# Design review: a minibinder against a Microbacterium methyltransferase

The target was a class I SAM-dependent methyltransferase from Microbacterium.

Target sequence: MRLGSAEELPLDDGSMDAVVFGQAWHWVEPGAASREAARVLRPGGVLGLIWNLRDEHVDWVARMTAVMHPSSAEAMFADDGPRVATPFGGLERSRFRWTRSMSRADLFAMVRSRSYIITAAPEERARIEAELSDLFDEIGALGDARIELPYVTEAFRATRP

Starting binder sequence: GRRRRRRGPRRILIAFSDDDDEPEPPVEIEIEPEDDFERFRKRLRAAIAIVFRHKRRFSPEVRRFLREEADIQAQQIARFLRRR

In silico complex, binder last:
Amino acid sequence: MRLGSAEELPLDDGSMDAVVFGQAWHWVEPGAASREAARVLRPGGVLGLIWNLRDEHVDWVARMTAVMHPSSAEAMFADDGPRVATPFGGLERSRFRWTRSMSRADLFAMVRSRSYIITAAPEERARIEAELSDLFDEIGALGDARIELPYVTEAFRATRP
Amino acid sequence: GRRRRRRGPRRILIAFSDDDDEPEPPVEIEIEPEDDFERFRKRLRAAIAIVFRHKRRFSPEVRRFLREEADIQAQQIARFLRRR
């Protein structure tokens, strides 16, 4: 099945019980996407916006993010956060902190999965990985050692009137 | 008394992005009312993995990481949908 953009879905009015955006709402035009989400949701249906963000209140995490280039989602949360428009009245926010056990290999796999790293020139990629290697040494992510990577899940809920 | 009628499947639309790229087209998932958390999580992970299959060739380590990412995302979405 092929679906259109968040602003123009090939779905019937009132056909969905929930619409959830995972790591995605920061890309939409919130006016049009809100109207379209409300259109496809049944009355009482739920719009969910969810991000799993690395917790930059922890110093080494902030340093890592700066080296590997902040994402659009990270930039949005540094500003005003997500917005919805009519007919939704507003967003109810929930926040959950958790940690992820990561080896050095896991940390580099994460870095190498990022679009910025994938598309970087070889010299830029090598520079970034060298800086991260020094950081991982500093925090004790050595060999098979596992470190705790702190995360915060930001979850927002709106109900269709 | 009468037995309560079984509700039909929940229809859930999920739009997903892999980080810094524009989102892939949303994916529709149906959930039976009787589905347990594990079955729902597996369906969602499979849908998210389809979104990632168009990525460039990755090393085995990166592919493993992305599979774990799909599990984590599925868990958080399932948790969200179970709250009222």
């Amino acid at each position: 099945m092929r679906l259109g953009s968040a602003e123009e879905l090939p779905l019937d009015d009132g056909s969905m019980d929930a619409v959830v955006f995972g790591q995605a709402w920061h890309w939409v035009e919130p006016g049009a996407a809100s109207r379209e989400a409300a259109r496809v949701l049944r009355p009482g249906g739920v719009l969910g916006l969810i991000w799993n963000l690395r917790d930059e209140h922890v110093d080494w995490v902030a340093r890592m993010t700066a080296v590997m280039h902040p994402s659009s989602a990270e930039a949005m949360f540094a500003d005003d956060g997500p917005r919805v428009a009519t007919p939704f009245g507003g967003l109810e926010r929930s926040r959950f902190r958790w940690t992820r056990s990561m080896s050095r290999a896991d940390l580099f796999a994460m870095v190498r999965s990022r679009s910025y790293i994938i598309t970087a020139a070889p010299e830029e990629r090598a520079r970034i990985e060298a800086e991260l290697s020094d950081l991982f040494d500093e925090i004790g992510a050595l060999g098979d050692a596992r470190i705790e990577l702190p995360y915060v899940t930001e979850a927002f809920r709106a109900t269709r009137p | 008394g009468r037995r309560r009628r079984r509700r039909g499947p929940r229809r859930i639309l999920i739009a997903f992005s892999d980080d810094d790229d524009e989102p892939e087209p949303p994916v529709e998932i149906e959930i039976e009312p009787e589905d347990d958390f594990e079955r729902f999580r597996k369906r969602l992970r499979a849908a998210i993995a389809i979104v990632f299959r168009h990525k460039r060739r990755f090393s085995p380590e990166v592919r493993r990481f992305l599979r774990e990412e799909a599990d984590i995302q599925a868990q958080q979405i399932a948790r969200f949908l179970r709250r009222r």

All structures and outcomes described here were predicted by a model, and none was checked by experiment.

## The first strand and second helix

Round 1 applied p.Ala15Asn + p.Arg79Phe to the starting binder. Ala15, in its first strand, paired through the backbone with target Val20 and Gly22 and touched target Phe21; Arg79, in its second helix, rested on target Phe96. The variant ranked about level, so the starting design remained the parent sequence. Asn15 added a hydrogen bond to the backbone of target Val20, while Phe79 made no lasting contact. The effects may have been small or may have cancelled.

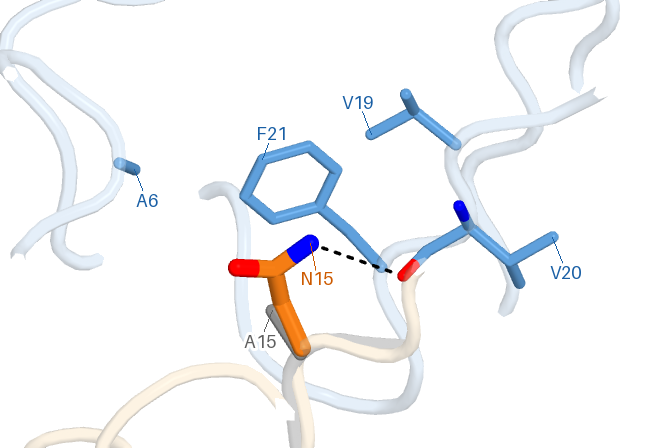
Binder p.Ala15Asn near target Val19, Val20 and Phe21, with the old side chain gray, the new one orange and target residues blue. Dashes in these pictures mark polar contacts in a single prediction; some don't hold up in repeat predictions, and the text doesn't count them.

Round 2 tried p.Ser17Asp + p.Lys55Arg + p.Ile77Phe + p.Phe80Met. Ser17 paired with target Gly22, and Lys55 had no stable partner. Ile77 and Phe80 shared target Val20 and Ile50, with Phe80 also covering target Val46, Gly48 and Arg157. This combination scored below the parent sequence. Asp17 and Phe77 gained contacts, but Met80 packed only against target Gly48 and Ile50, suggesting poorer coverage of that largely nonpolar patch.

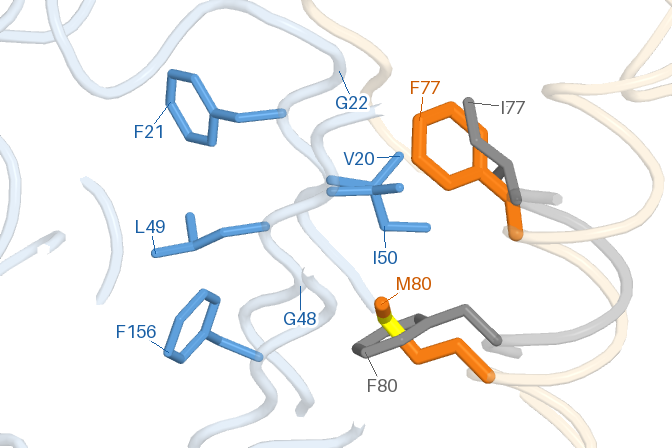
Binder p.Ile77Phe + p.Phe80Met beside target Val20, Phe21, Gly48 and Ile50.

Round 3 introduced p.Arg10Leu + p.Ile12Val + p.Ala15Ile + p.Glu22Pro. Arg10 grazed target Asp17 and Ala18, while Ile12, Ala15 and Glu22 lay against target Ala18, Phe21 and Trp27, respectively. The modelled interaction got stronger, and this became the parent sequence. Leu10 settled against target Asp17, the other three kept their partners, and binder Arg83 gained a hydrogen bond to target Ser94. Strand-favoring isoleucine and loop-stiffening proline may have helped, although no mutation was isolated.

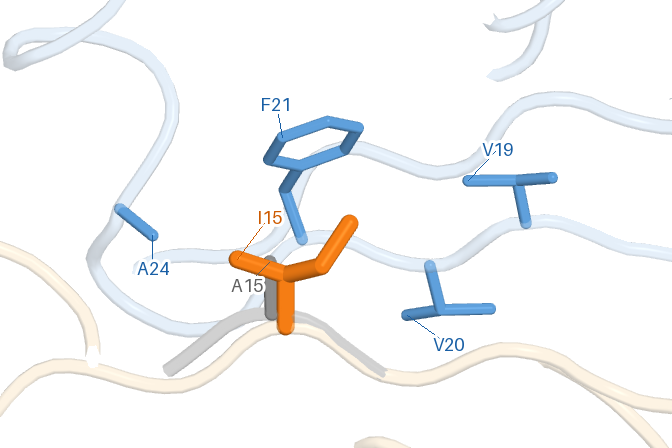
Binder p.Ala15Ile with target Val19, Val20, Phe21 and Ala24.

In round 4, the mutations were p.Arg11Thr + p.Pro23Met + p.Phe65Asp + p.Gln76Phe. Arg11 paired with target Asp17 and Ala18, Pro23 touched target Ala24 and Trp27, and Gln76 met target Thr153. Phe65 sat among target Arg100, Met102, Ala109, Met110 and Ser113. The design ranked lower. Thr11 preserved the pairing and Phe76 gained aromatic neighbors, but Met23 came away. Asp65 formed a salt bridge with target Arg100 while losing target Met102 and Ser113, so lost packing may have outweighed the gains.

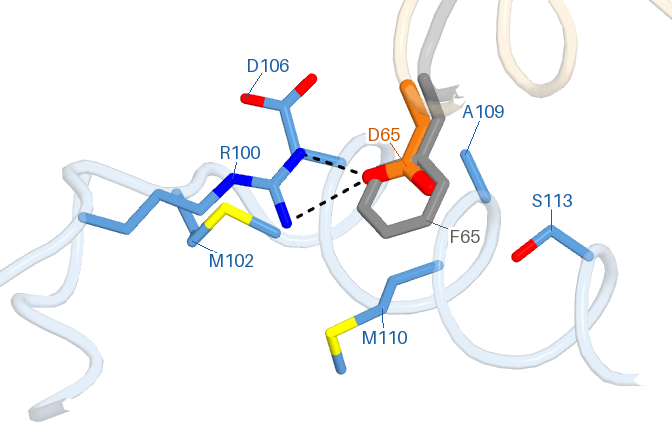
Binder p.Phe65Asp among target Arg100, Met102, Ala109, Met110 and Ser113.

Round 5 paired p.Phe80Val + p.Arg83Lys, replacing the ring on the target's Val20–Ile50 patch and the arginine bonded to target Ser94. The modelled interaction got weaker. Val80 kept its backbone hydrogen bond to target Arg157 but packed only against target Ile50, and Lys83 exchanged target Ser94 for Arg157. Valine was probably too small to span the patch, though either mutation could have contributed.

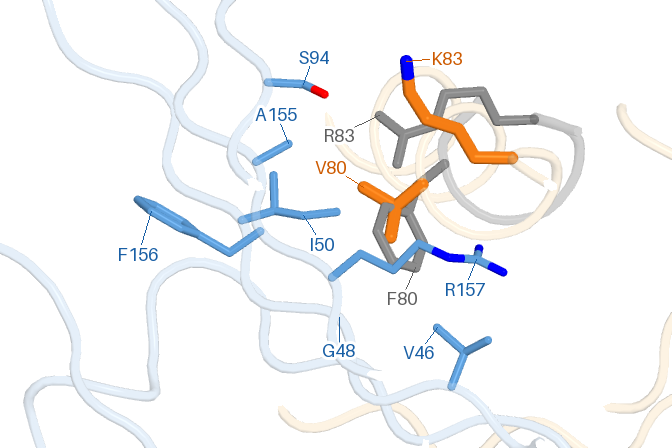
Binder p.Phe80Val + p.Arg83Lys near target Ile50, Ser94 and Arg157.

Round 6 combined p.Lys55Asn + p.Ile72Asn + p.Gln73Thr + p.Phe80Gln. In the parent sequence, Lys55 bonded to the backbone of target Ser113, Ile72 touched target Trp98 and Arg100, Gln73 met target Gln23, and Phe80 covered its patch. The result scored far below that sequence. Thr73 bonded to target Asn52, but Asn55 disengaged, Asn72 kept only target Trp98, and Gln80 only target Ile50. Putting amides at two hydrophobic contacts was a likely cost.

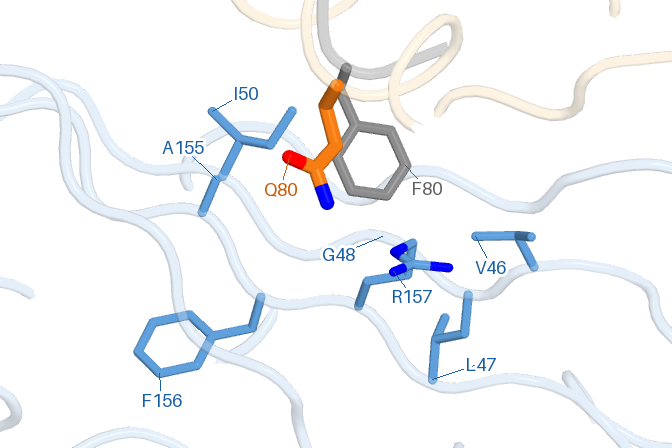
Binder p.Phe80Gln beside target Val46, Gly48, Ile50 and Arg157.

## The acidic loop and its neighbors

Round 7 tested p.Ser17Ala + p.Asp21Gly. Ser17 hydrogen-bonded to the backbones of target Gly22 and Gln23 and touched target Ala24; Asp21 bonded to target Trp27 and Ser115. The pair ranked higher and was carried forward in the parent sequence. Ala17 retained target Gly22 and Ala24, while Gly21 only brushed target Trp27. Binder Asp19 traded its earlier partners for a salt bridge with target Arg114 and hydrogen bonds to target Ser115. Glycine's flexibility may have allowed this rearrangement, but its effect was not separated from alanine's.

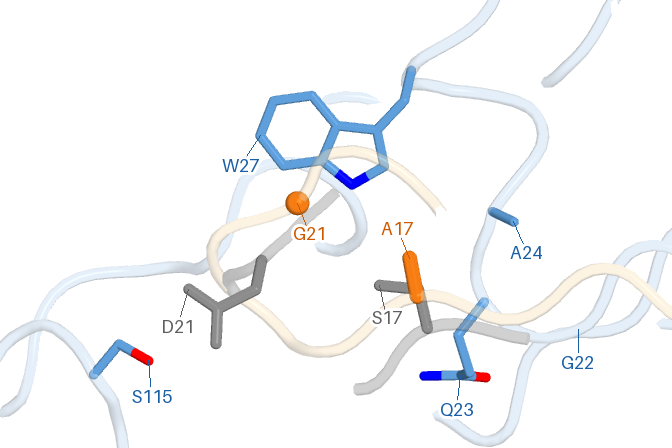
Binder p.Ser17Ala + p.Asp21Gly with target Gly22, Ala24, Trp27 and Ser115.

Round 8 made p.Pro25Ser + p.Glu69Ser, where Pro25 had leaned on target Leu3 and Glu69 had formed a salt bridge with target Arg100. The variant scored below the parent sequence. Ser25 hardly reached target Leu3, Ser69 offered target Arg100 an uncharged hydrogen bond, and binder Asp19 lost target Ser115. A looser loop and the missing charge pair were both plausible causes.

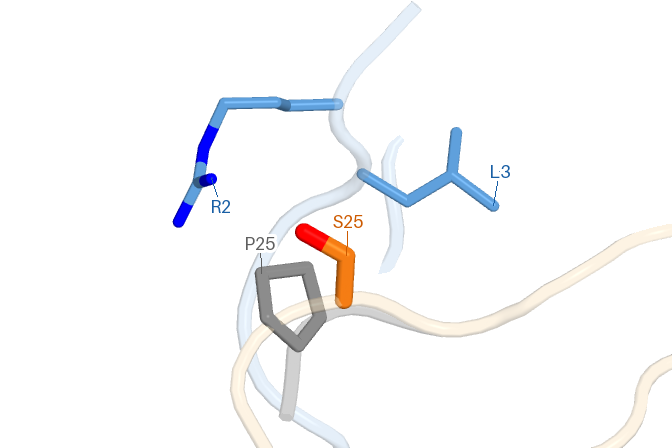
Binder p.Pro25Ser near target Arg2 and Leu3.

Round 9 brought p.Ile15Lys + p.Asp18Glu + p.Pro26Ala + p.Phe58Tyr. Ile15, Pro26 and Phe58 contacted target Phe21, Leu9 and Ile118, respectively, while Asp18 skimmed target Trp27 and Ser115. The modelled interaction became much weaker. Lys15 kept its backbone pairing and reached target Gly4 and Ala6; Glu18 and Tyr58 changed little. However, Ala26 left target Leu9, binder Ala17 unpaired from target Gly22, and binder Asp19 lost its salt bridge, suggesting a disturbance of both strand end and loop.

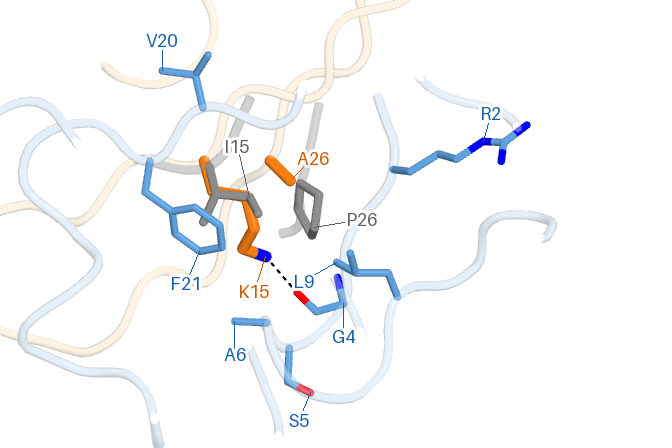
Binder p.Ile15Lys + p.Pro26Ala among target Gly4, Ala6, Leu9 and Phe21.

## Charged and aromatic contacts along the second helix

Round 10 applied p.Glu69Leu + p.Arg83Glu. Glu69 paired with target Arg100, while Arg83 bonded to target Ser94 near the like charge of target Arg157. The design ranked far lower. Both new residues made only marginal contact, and binder Lys55 lost its hold on target Ser113, Ser115 and Ile118. The charge reversal created no salt bridge to target Arg157, so little appeared to offset the lost bonds.

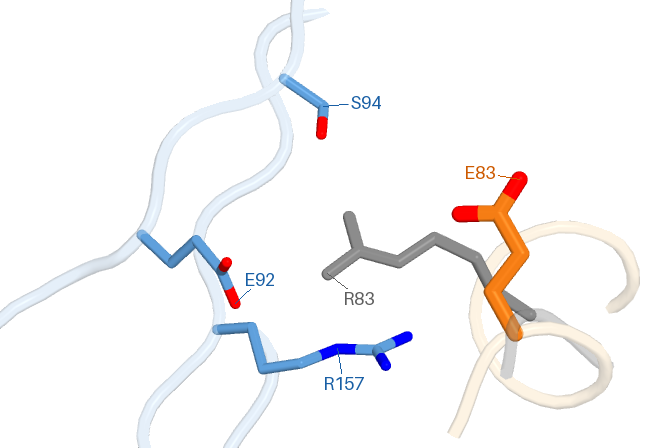
Binder p.Arg83Glu beside target Glu92, Ser94 and Arg157.

Round 11 tried p.Phe65Leu + p.Glu68Ala + p.Phe80Val + p.Leu81Met. Phe65 lay against target Arg100, Ala109, Met110 and Ser113, Glu68 formed a salt bridge with that arginine, and Phe80 and Leu81 both touched target Val20. It scored far below the parent sequence. Leu65 and Ala68 no longer engaged target Arg100, and neither Val80 nor Met81 reached target Val20. Thinning the contacts at two sites on the helix probably compounded the loss.

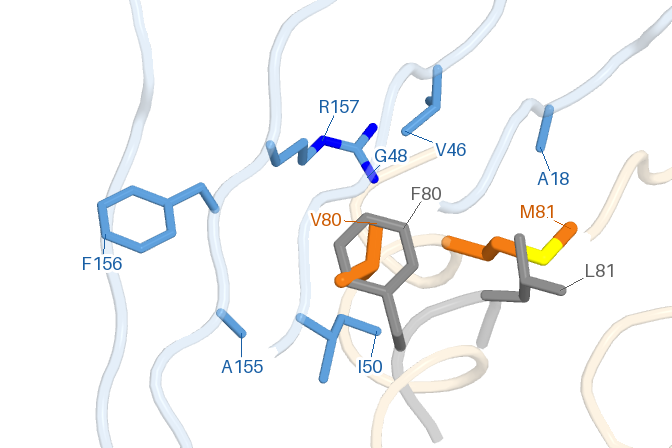
Binder p.Phe80Val + p.Leu81Met with target Ala18, Val46, Ile50 and Arg157.

In round 12, p.Glu61Leu + p.Arg79Glu changed residues that only grazed target Ala109 and Phe96, respectively. The modelled interaction was essentially unchanged, and the parent sequence stayed. Leu61 brushed target Ala105 and Ala109, and Glu79 found no lasting partner, consistent with both positions being peripheral.

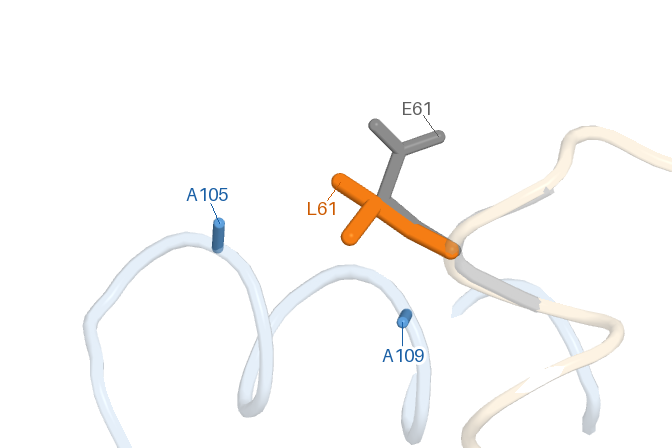
Binder p.Glu61Leu near target Ala105 and Ala109.

Round 13 introduced p.Phe16Val + p.Phe80Tyr. Phe16 rested on target Gly22, while Phe80 covered its patch and bonded through its backbone to target Arg157. This pair ranked much lower. Val16 made only glancing contact, and Tyr80 lost both target Val20 and the backbone bond. The added hydroxyl may have fitted the nonpolar site poorly, though the missing ring at binder position 16 could also have mattered.

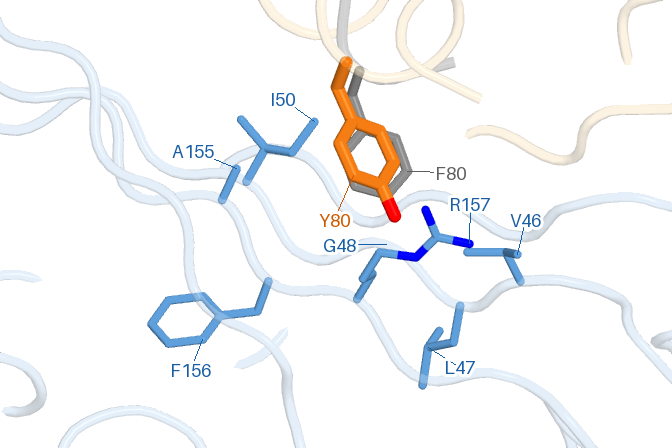
Binder p.Phe80Tyr among target Val46, Gly48, Ile50 and Arg157.

Round 14 tested p.Phe65Gln + p.Gln76Glu. Phe65 lay between target Arg100 and the target helix bearing Ala109, Met110 and Ser113; Gln76 lightly touched several target residues, including Phe96 and Thr153. The modelled interaction got far weaker. Glu76 drew closer to those two, while Gln65 hydrogen-bonded to target Arg100 but packed only against target Ala109. As with aspartate earlier, a polar bond seemed a poor substitute for the ring's broad contact.

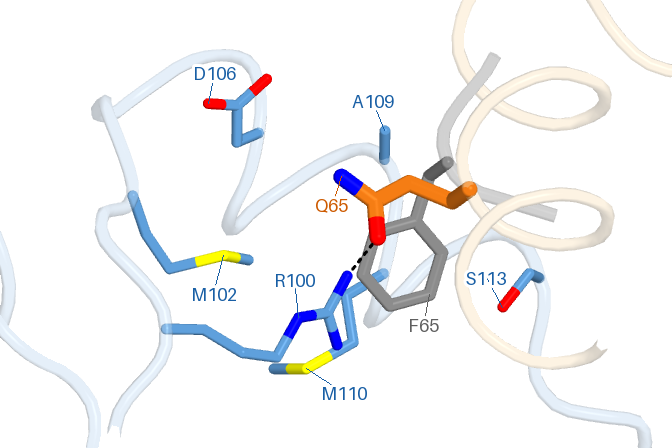
Binder p.Phe65Gln beside target Arg100, Ala109, Met110 and Ser113.

Round 15 combined p.Arg11Asn + p.Phe80Trp. Arg11 touched target Met16 and paired with target Asp17 and Ala18, and Phe80 occupied the target's Val20–Ile50 patch. The variant scored far below the parent sequence. Asn11 preserved its contacts. Trp80 kept the packing and added target Leu47, but lost the backbone bond to target Arg157, while binder Asp19 left target Ser115. The larger ring may have displaced the helix.

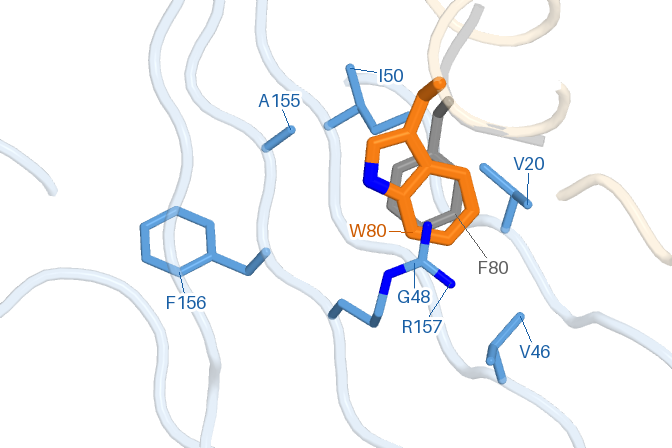
Binder p.Phe80Trp with target Val20, Val46, Ile50 and Arg157.

## The strand edge and surrounding polar contacts

Round 16 made p.Leu13Pro + p.Ile15Val + p.Ala17His + p.Glu69Met. The three strand residues paired with target Ala18, Val20 and Gly22, Leu13 also touched target Leu9, Leu11 and Val19, and Glu69 engaged target Arg100. The design ranked far lower. Val15 stayed paired, but Pro13 lost target Ala18 and Leu9, His17 lost target Gly22, and Met69 could form no salt bridge. Proline lacks a backbone amide hydrogen, which probably contributed to the frayed pairing.

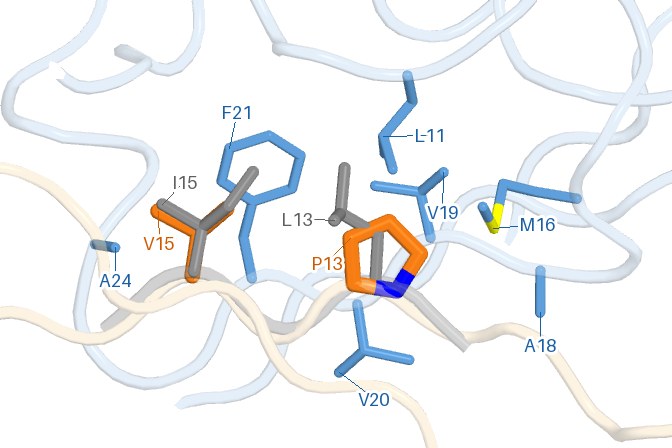
Binder p.Leu13Pro + p.Ile15Val along target Ala18, Val19, Val20 and Phe21.

Round 17 applied p.Gly21Asp + p.Lys55Ala. Gly21 skimmed target Trp27, while Lys55 bonded to target Ser113 and Ser115 and lay against target Ile118. The modelled interaction weakened. Asp21 regained its bonds to target Trp27 and Ser115, but binder Asp19 lost that serine and Ala55 had no stable contact. Competition between the aspartates, removal of the lysine, or both could have been responsible.

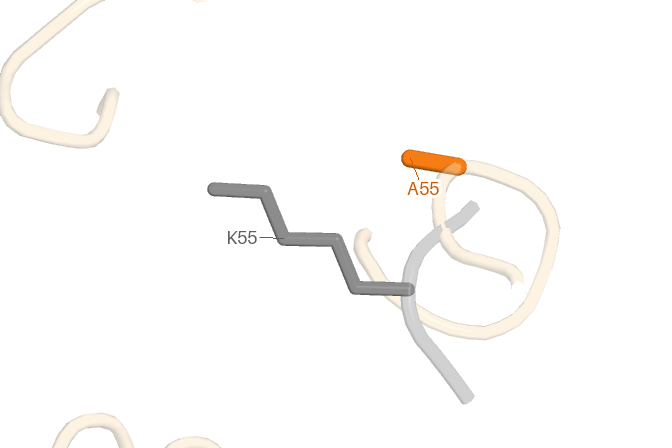
Binder p.Lys55Ala, with the old binder superimposed on the new pose and no target residue near enough to draw.

Round 18 tried p.Arg7Lys + p.Gly21Glu + p.Asp35Val + p.Arg83Glu. Arg7 and Asp35 had no lasting target partners, Gly21 brushed target Trp27, and Arg83 bonded to target Ser94. The set scored below the parent sequence. Lys7 and Val35 remained unengaged, and Glu21 bonded through its backbone to target Trp27. Glu83 lost target Ser94 and binder Asp19 again lost target Ser115, either of which might have explained the decline.

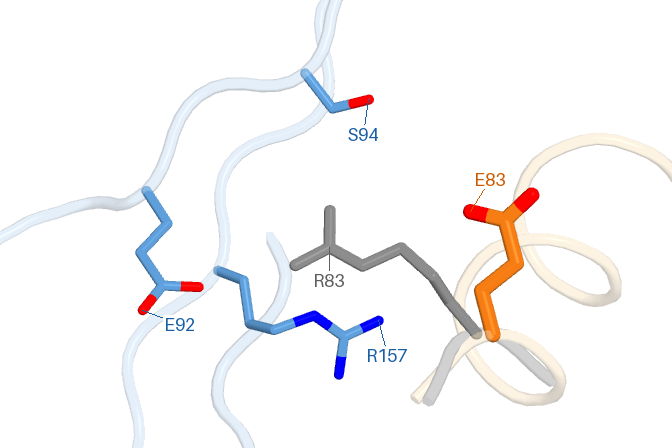
Binder p.Arg83Glu near target Glu92, Ser94 and Arg157.

## The whole interface

The best design came from round 7 and carried p.Arg10Leu + p.Ile12Val + p.Ala15Ile + p.Ser17Ala + p.Asp21Gly + p.Glu22Pro. It ranked far higher than the start, and its interface was predicted with confidence.

Final binder sequence: GRRRRRRGPLRVLIIFADDDGPPEPPVEIEIEPEDDFERFRKRLRAAIAIVFRHKRRFSPEVRRFLREEADIQAQQIARFLRRR

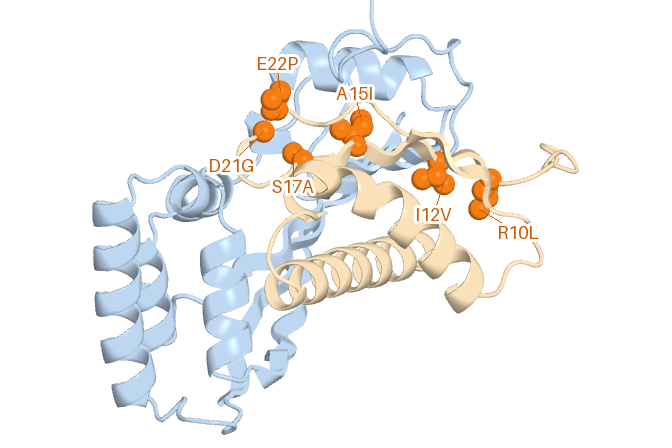
The final complex, with the target pale blue, the binder pale orange and side chains that differ from the start as orange spheres.

Because mutations always came in groups, preferences at single positions remained inferences. The predictions favored unbroken backbone pairing between binder residues 11–17 and target Asp17–Gly22, with nonpolar side chains at Leu13 and Ile15 and a small one at Ala17. In the following binder loop, they favored Gly21, with acidic Asp19 reaching target Arg114 and Ser115. Binder Lys55 supplied a long hydrogen-bond donor nearby, and Pro23, Pro25 and Pro26 added nonpolar contact.

On the binder's second helix, the predictions favored phenylalanine at 65, against target Ala109, Met110 and Ser113, and at 80, across target Val20, Val46, Gly48 and Ile50. Every design replacing either ring ranked lower, even with tyrosine or tryptophan at 80. They also favored acidic Glu68 and Glu69 facing target Arg100, and Arg83 reaching target Ser94, while binder positions 61 and 79 appeared tolerant. The changes to avoid, by these predictions, were proline within the paired strand, loss of either phenylalanine, neutral replacements for the two glutamates, and acidic residues at binder positions 21 and 83.